# Side-chain replacements in a minibinder for an Actinomycetes dehydratase

The target was a dehydratase from Actinomycetes.

Target sequence: MAIDHDAVPVPAGPVAGPVRVVRAAEPDGAGGDEFTSVVAATIDPSEPVFAGHYPDFPIFPGVCVVECVHRGAVVTVPDGARLELAALESVRFTAAVHPGDDIEMSMRWRRSGVFWICDGRVRGPRATVAQVRLRYRISPE

Starting binder sequence: SETKRYSYRKDGVEIDIIEFPDGIAEGRLHINKIKDGVLIAVAILWPNITLEQIVSQILDFLEMMN

Backbone model:
């Protein structure tokens, strides 16, 4: 039985659905150490997390937004590297995400030694929702 | 009705909440901790949601740290 590193990982958590790859990692800039990628998700109104997060006024939890960015990072890391999360360096929320929203997560990658730094910008239907910075260590295979 | 402020500072966690008279609030959560070998350095701002929603969001992040 092989551990399939090509499969989209779906870790246990409050978000049940997978993220969708809109654009795989592509070089950006002149230095060869910067890349961009894009993923998207549709926030299903039936997600179990909404039952516990205000049935009369549901908001998609911020931790779930971070999870979506993490899932998107893992599946679009440049060169298909295996990643170990080393840090959640920064999270900023600027708008709420509601049931049924589509979100698009634009990743900017920078290689720094043994790390990949991923800056994710999450956009909702009308505005930026969040900015998330993740640091990953490249794991040996 | 008046603006209310709430603050908490302990063990690498800082929380500030401002509740406005109309029931809309702003929250800030700052965490600087290591969990399971991962550095969590979070500075979060939640504008323009209710106090109950801000508290719920903050508790979700604190639970993630445990």
């Amino acid at each position: 039985m092989a551990i399939d590193h090509d499969a989209v990982p779906v870790p246990a958590g409050p978000v049940a659905g997978p993220v969708r790859v809109v654009r795989a990692a592509e070089p950006d800039g002149a230095g060869g150490d910067e890349f961009t990628s894009v993923v998207a998700a549709t926030i299903d109104p039936s997600e179990p997390v909404f039952a516990g997060h205000y049935p009369d006024f549901p908001i998609f939890p911020g931790v779930c937004v971070v999870e979506c960015v993490h899932r998107g990072a893992v599946v679009t890391v440049p060169d298909g590297a295996r990643l170990e999360l080393a840090a959640l360096e920064s999270v900023r929320f600027t708008a709420a995400v509601h049931p049924g929203d589509d979100i698009e997560m634009s990743m900017r990658w920078r290689r720094s030694g043994v790390f990949w730094i991923c800056d994710g910008r999450v956009r909702g239907p009308r505005a930026t929702v969040a900015q998330v910075r993740l640091r990953y260590r490249i794991s040996p295979e | 009705s008046e603006t209310k402020r709430y603050s908490y500072r302990k063990d690498g966690v800082e929380i500030d909440i401002i509740e406005f008279p109309d029931g809309i609030a702003e929250g800030r959560l700052h965490i600087n901790k290591i969990k399971d070998g991962v550095l969590i350095a979070v500075a979060i701002l939640w504008p323009n949601i209710t106090l109950e929603q801000i508290v719920s969001q903050i508790l979700d992040f604190l639970e993630m740290m445990n």

Every structure and binding outcome here came from prediction rather than measurement.

## 1. Gln57Ser

Put simply, Gln57Ser was predicted to make the binder stick far less tightly. In the binder's helix, Gln57 had rested against target Pro61 and hydrogen-bonded to the backbone of target Gly62. Serine was probably too short to reach, although the mutant could not be placed reliably enough to tell. The starting sequence remained the working design.

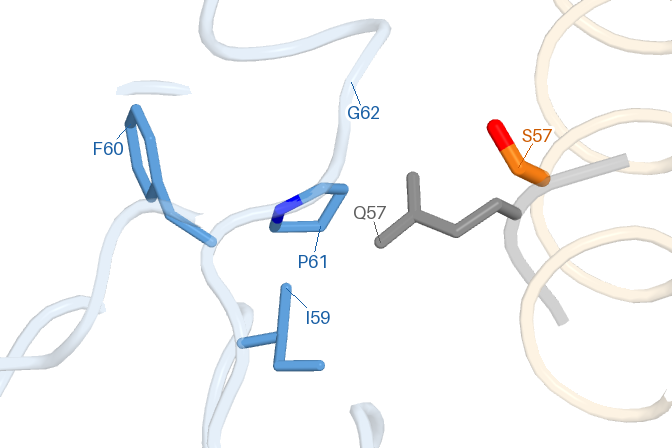
Gln57Ser near target Pro61 and Gly62, with the old side chain gray, the new one orange and target residues blue. The close-ups each come from a single predicted structure, whose polar contacts are dashed; only those that persist from model to model count as bonds in the text.

## 2. Pro47Glu

The prediction for Pro47Glu was an improvement. On the binder's fourth strand, proline had simply touched target Thr94. Glutamate kept that contact and added a salt bridge to target Arg92 and a backbone hydrogen bond to target Phe93. Binder Leu45 also gained backbone bonds to target Val91 and Phe93 and contact with Arg92. Proline lacks a backbone NH, so better strand pairing may have contributed alongside the charge. Glu47 entered the working design.

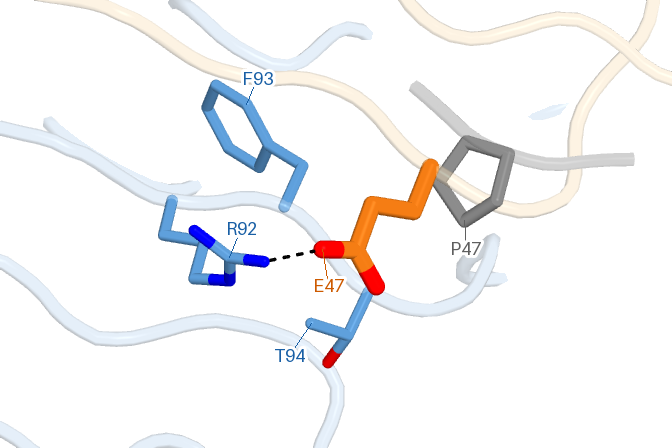
Pro47Glu beside target Arg92, Phe93 and Thr94.

## 3. Met65Phe

Given Met65Phe, the mutant was expected to fall short of the working design. Met65, in the binder's helix, had made no consistent target contact. The new ring reached target Leu88, but binder Leu39 lost its backbone bonds to target Ala86 and Leu88, and binder Val38 left target Leu85. Fitting the ring may have cost more in strand pairing than it returned. Methionine stayed.

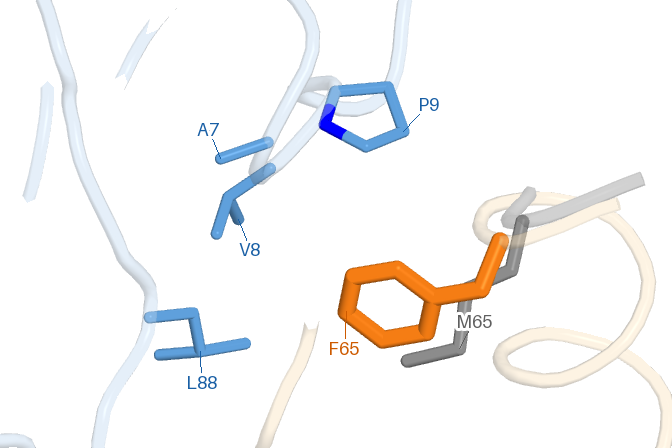
Met65Phe near target Ala7, Val8, Pro9 and Leu88, with the old binder overlaid on the new pose.

## 4. Asp60Thr

Applied to this binder, Asp60Thr was predicted to be detrimental. From the helix, aspartate had hydrogen-bonded to target His53 and touched target Val63, whereas threonine met only target Pro61. Binder Ser56 also lost a hydrogen bond to target Tyr54, although binder Gln57 gained contact with target Ile59. The lost polar contacts plausibly explained the decline, and Asp60 was retained.

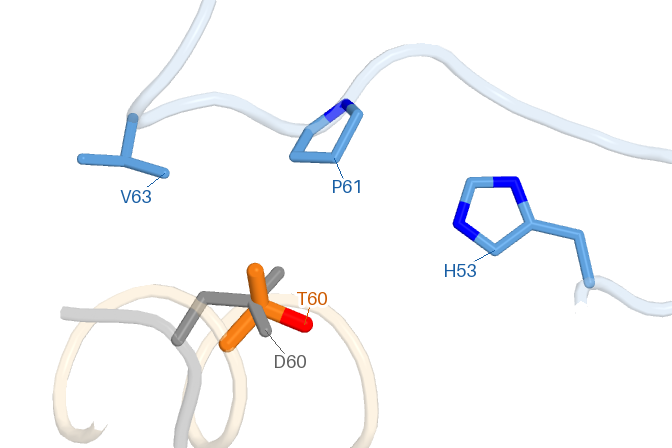
Asp60Thr among target His53, Pro61 and Val63.

## 5. Val38Glu and Ser56Ala

For this binder, Val38Glu and Ser56Ala together helped predicted binding. On the strand, Glu38 gave up valine's contact with target Leu85 and found no lasting partner. In the helix, Ala56 still lay against target Tyr54, without serine's hydrogen bond.

Binder Asp60 switched its hydrogen bond from target His53 to Tyr54. Strand pairing shifted too: binder Leu39 lost its backbone bonds to target Ala86 and Leu88, while binder Ala43 gained one to target Glu89. Neither replacement could be credited alone, and both were carried forward.

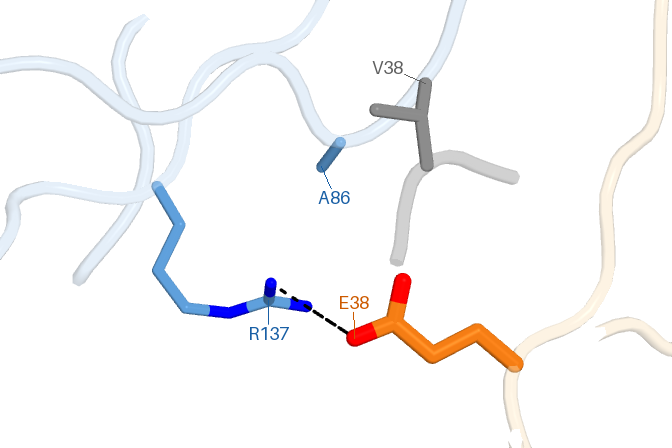
Val38Glu near target Ala86 and Arg137, with the old binder overlaid on the new pose.

## 6. Met65Phe

Put simply, Met65Phe now made the modelled binder stick more tightly. Methionine had only grazed target Leu88, and phenylalanine settled against it with no losses elsewhere. The binder Leu39 bonds sacrificed in mutant 3 were already absent, which may be why the same hydrophobic contact now paid off. A replacement's value thus depended on its background. Phe65 joined the working design.

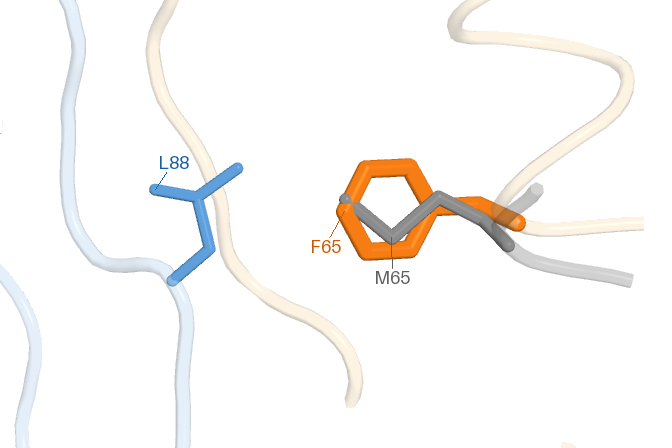
Met65Phe beside target Leu88.

## 7. Asp60Tyr

The computed verdict on Asp60Tyr was a large setback. Tyrosine traded aspartate's hydrogen bond to target Tyr54 for one to His53, and touched target Pro11, His53, Pro61 and Val63. The binder strand's backbone bonding shifted from target Glu89 to Leu88, and binder Phe61 lost target Val66. The bulky ring may have disturbed the surrounding fit despite its added contacts. It was not kept.

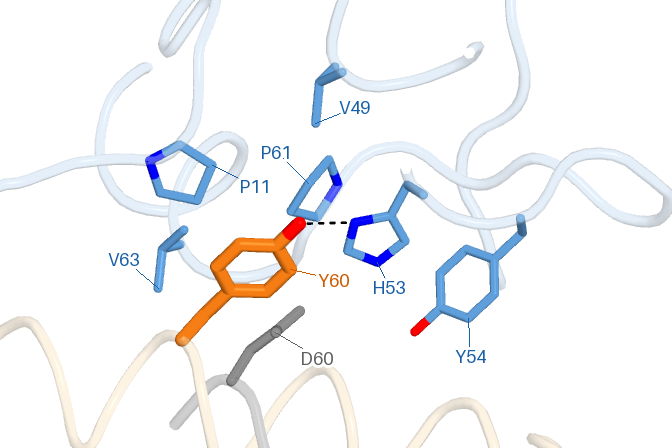
Asp60Tyr among target Pro11, His53, Tyr54, Pro61 and Val63.

## 8. Asp60Ser

Given Asp60Ser, the mutant was expected to bind far less well than the working design. Serine preserved contact with target Val63 but lost the hydrogen bond to target Tyr54. Because small, branched and aromatic replacements all fared worse, bulk alone was an unlikely explanation. All three removed the carboxylate, which seemed to suit the polar groups of target His53 and Tyr54. Asp60 stayed.

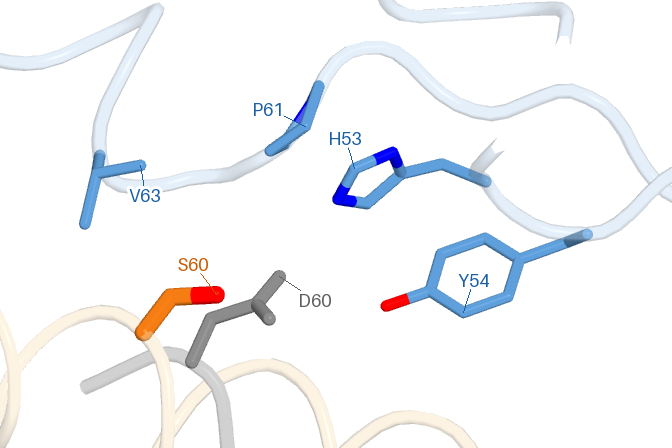
Asp60Ser near target His53, Tyr54, Pro61 and Val63.

## 9. Gln53Asn

Applied to the binder's helix, Gln53Asn was predicted to be strongly detrimental. Glutamine had lain against target Phe57 and Ile59, while asparagine scarcely reached either. The amide was preserved on a chain one methylene shorter, suggesting that reach to this hydrophobic patch mattered. The working design kept Gln53.

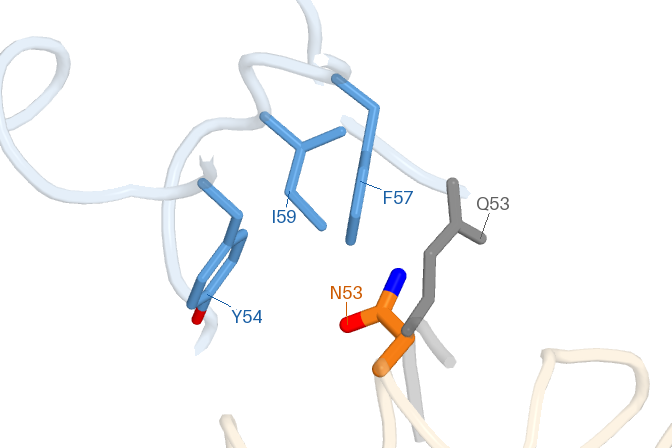
Gln53Asn near target Tyr54, Phe57 and Ile59.

## 10. Gln53Glu and Gln57Asn

For this binder, Gln53Glu with Gln57Asn greatly hindered predicted binding. Glu53 still contacted target Phe57 and Ile59. Asn57 retained the hydrogen bond to the backbone of target Gly62 but lost contact with target Pro61. A charge beside hydrophobic residues, the shorter side chain at 57, or both could have been responsible. Neither helix replacement was kept.

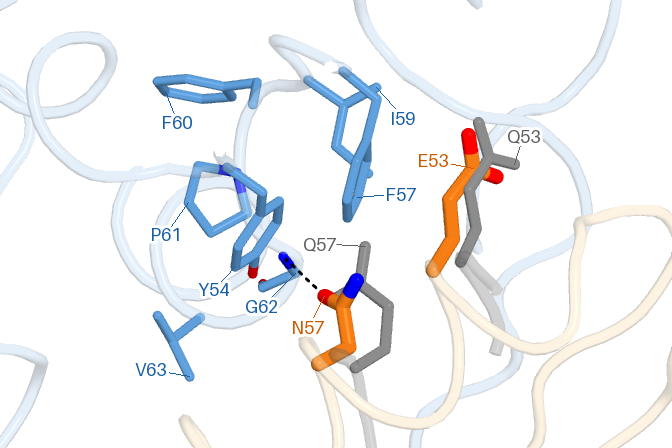
Gln53Glu and Gln57Asn near target Phe57, Ile59, Pro61 and Gly62.

## 11. Val42Tyr

In plain terms, Val42Tyr was predicted to loosen the binder's hold greatly. Both side chains at this strand position touched target Leu88, but with tyrosine, neighbouring binder Ala43 lost its backbone bond to target Glu89. Compact, beta-branched valine probably supported strand pairing better than the large ring did. Valine remained.

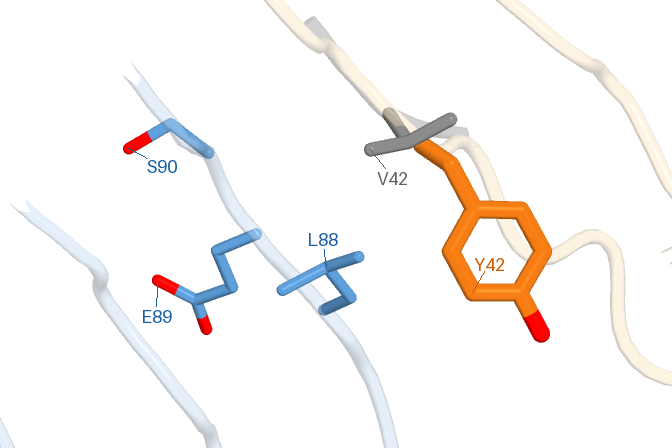
Val42Tyr beside target Leu88, Glu89 and Ser90.

## 12. Glu52Arg

In summary, Glu52Arg was a roughly neutral change in predicted binding. Glutamate, in the binder's helix, had leaned on target Phe57. Arginine instead formed a salt bridge with target Asp56 and a hydrogen bond to the backbone of target Pro55. Such bonds compete with water, and they may only have offset the lost packing. Glu52 stayed.

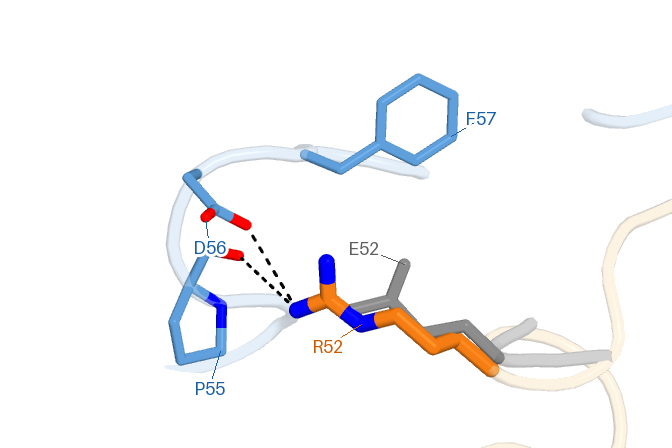
Glu52Arg near target Pro55, Asp56 and Phe57.

## 13. Gln53Leu

Given Gln53Leu, the mutant was expected to roughly equal the working design. Leucine kept target Ile59 and exchanged target Phe57 for Tyr54. Nearby, binder Glu47 shifted its packing from target Thr94 to Arg92, and binder Ile49 picked up Thr94. An amide at position 53 therefore seemed dispensable if packing was adequate. With no clear gain, Gln53 remained.

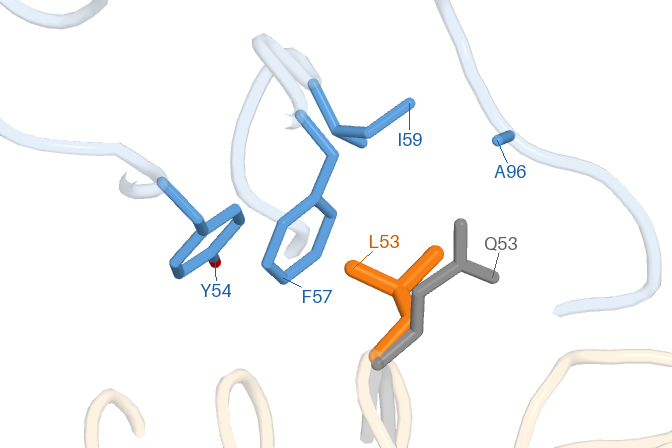
Gln53Leu among target Tyr54, Phe57, Ile59 and Ala96.

## 14. Gln53Met

Applied to this binder, Gln53Met was predicted to be detrimental. Methionine kept glutamine's contacts with target Phe57 and Ile59 and added target Tyr54, so the contacts did not explain the decline. Length and hydrophobicity were evidently not sufficient here. The working design was unchanged.

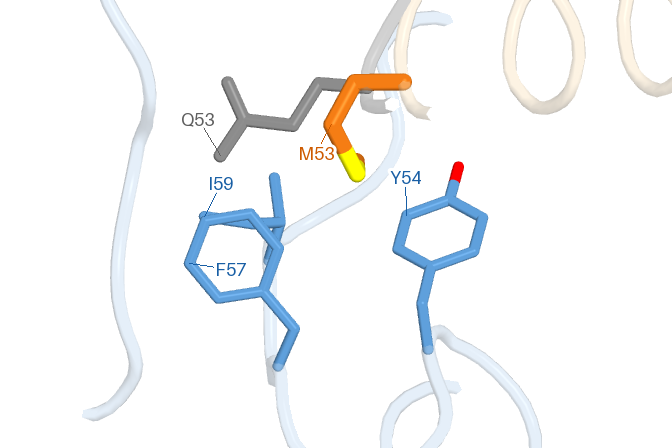
Gln53Met near target Tyr54, Phe57 and Ile59.

## 15. Glu47Arg

For this binder, Glu47Arg severely hindered computed binding. The strand's backbone bond to target Phe93 survived, but the salt bridge to target Arg92 and the contact with target Thr94 disappeared. Placing a positive charge near Arg92 probably turned attraction into repulsion, suggesting that glutamate had offered more than the removal of proline. Glu47 was retained.

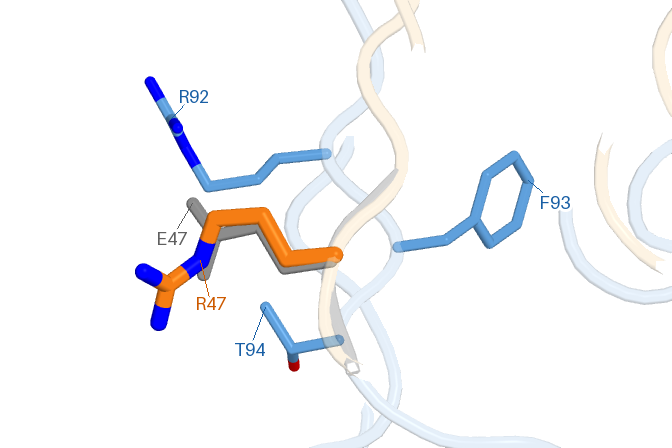
Glu47Arg beside target Arg92, Phe93 and Thr94.

## 16. Ile49Phe

Put simply, Ile49Phe was predicted to make the binder stick more tightly. From the binder's strand, isoleucine had only brushed target Ala96, whereas phenylalanine spread across target Phe93, Thr94, Ala95 and Ala96. The broader side chain probably covered this loop more fully. Binder Ala56 also gained contact with target Phe57, and binder Gln57 with target Tyr54. Binder Ile44 reached target Val91, but it had done so in several poorer mutants too. Phe49 was kept.

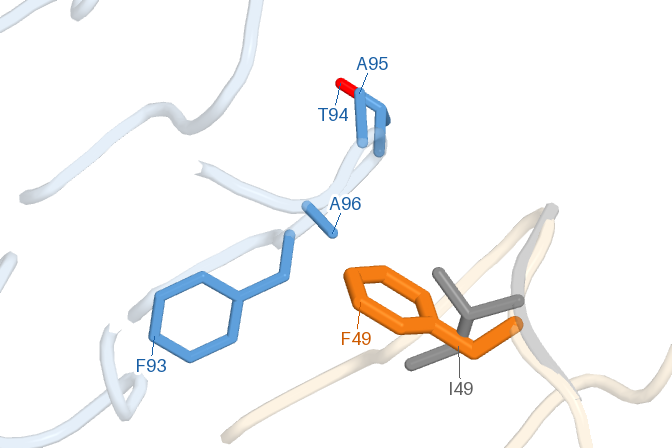
Ile49Phe beside target Phe93, Thr94, Ala95 and Ala96.

## What the predictions favored

The best design overall was mutant 16, which carried Val38Glu, Pro47Glu, Ile49Phe, Ser56Ala and Met65Phe. It ranked far above the start in predicted binding, and its interface was modelled with confidence.

Final binder sequence: SETKRYSYRKDGVEIDIIEFPDGIAEGRLHINKIKDGELIAVAILWENFTLEQIVAQILDFLEMFN

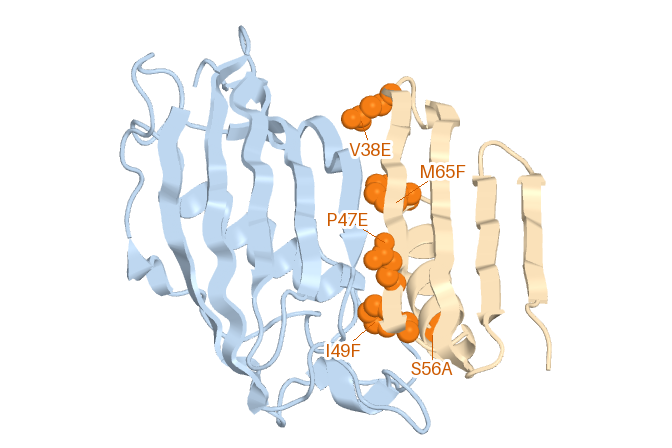
The whole final complex, with the target pale blue, the binder pale orange and side chains that differ from the start as orange spheres.

The predictions favored a binder strand whose backbone, at positions 43, 45 and 47, paired with target Glu89, Val91 and Phe93. Along it, they preferred compact valine at 42 against target Leu88, acidic glutamate at 47 facing target Arg92, and aromatic phenylalanine at 49 over target Phe93 to Ala96.

In the binder's helix, they favored glutamine or leucine at 53 against target Ile59, glutamine at 57 reaching the backbone of target Gly62, and aspartate at 60 bonding to target Tyr54. Binder Phe61, never varied, lay against target Gly62, Val63, Val66 and Phe93. Phenylalanine at 65 suited target Leu88, but only once binder Glu38 and Ala56 were present. Binder position 52 tolerated either glutamate or arginine.

On the binder, the predictions argued against proline or a positive charge at 47, a bulky ring at 42, shorter side chains at 53 or 57, methionine at 53, and loss of the carboxylate at 60.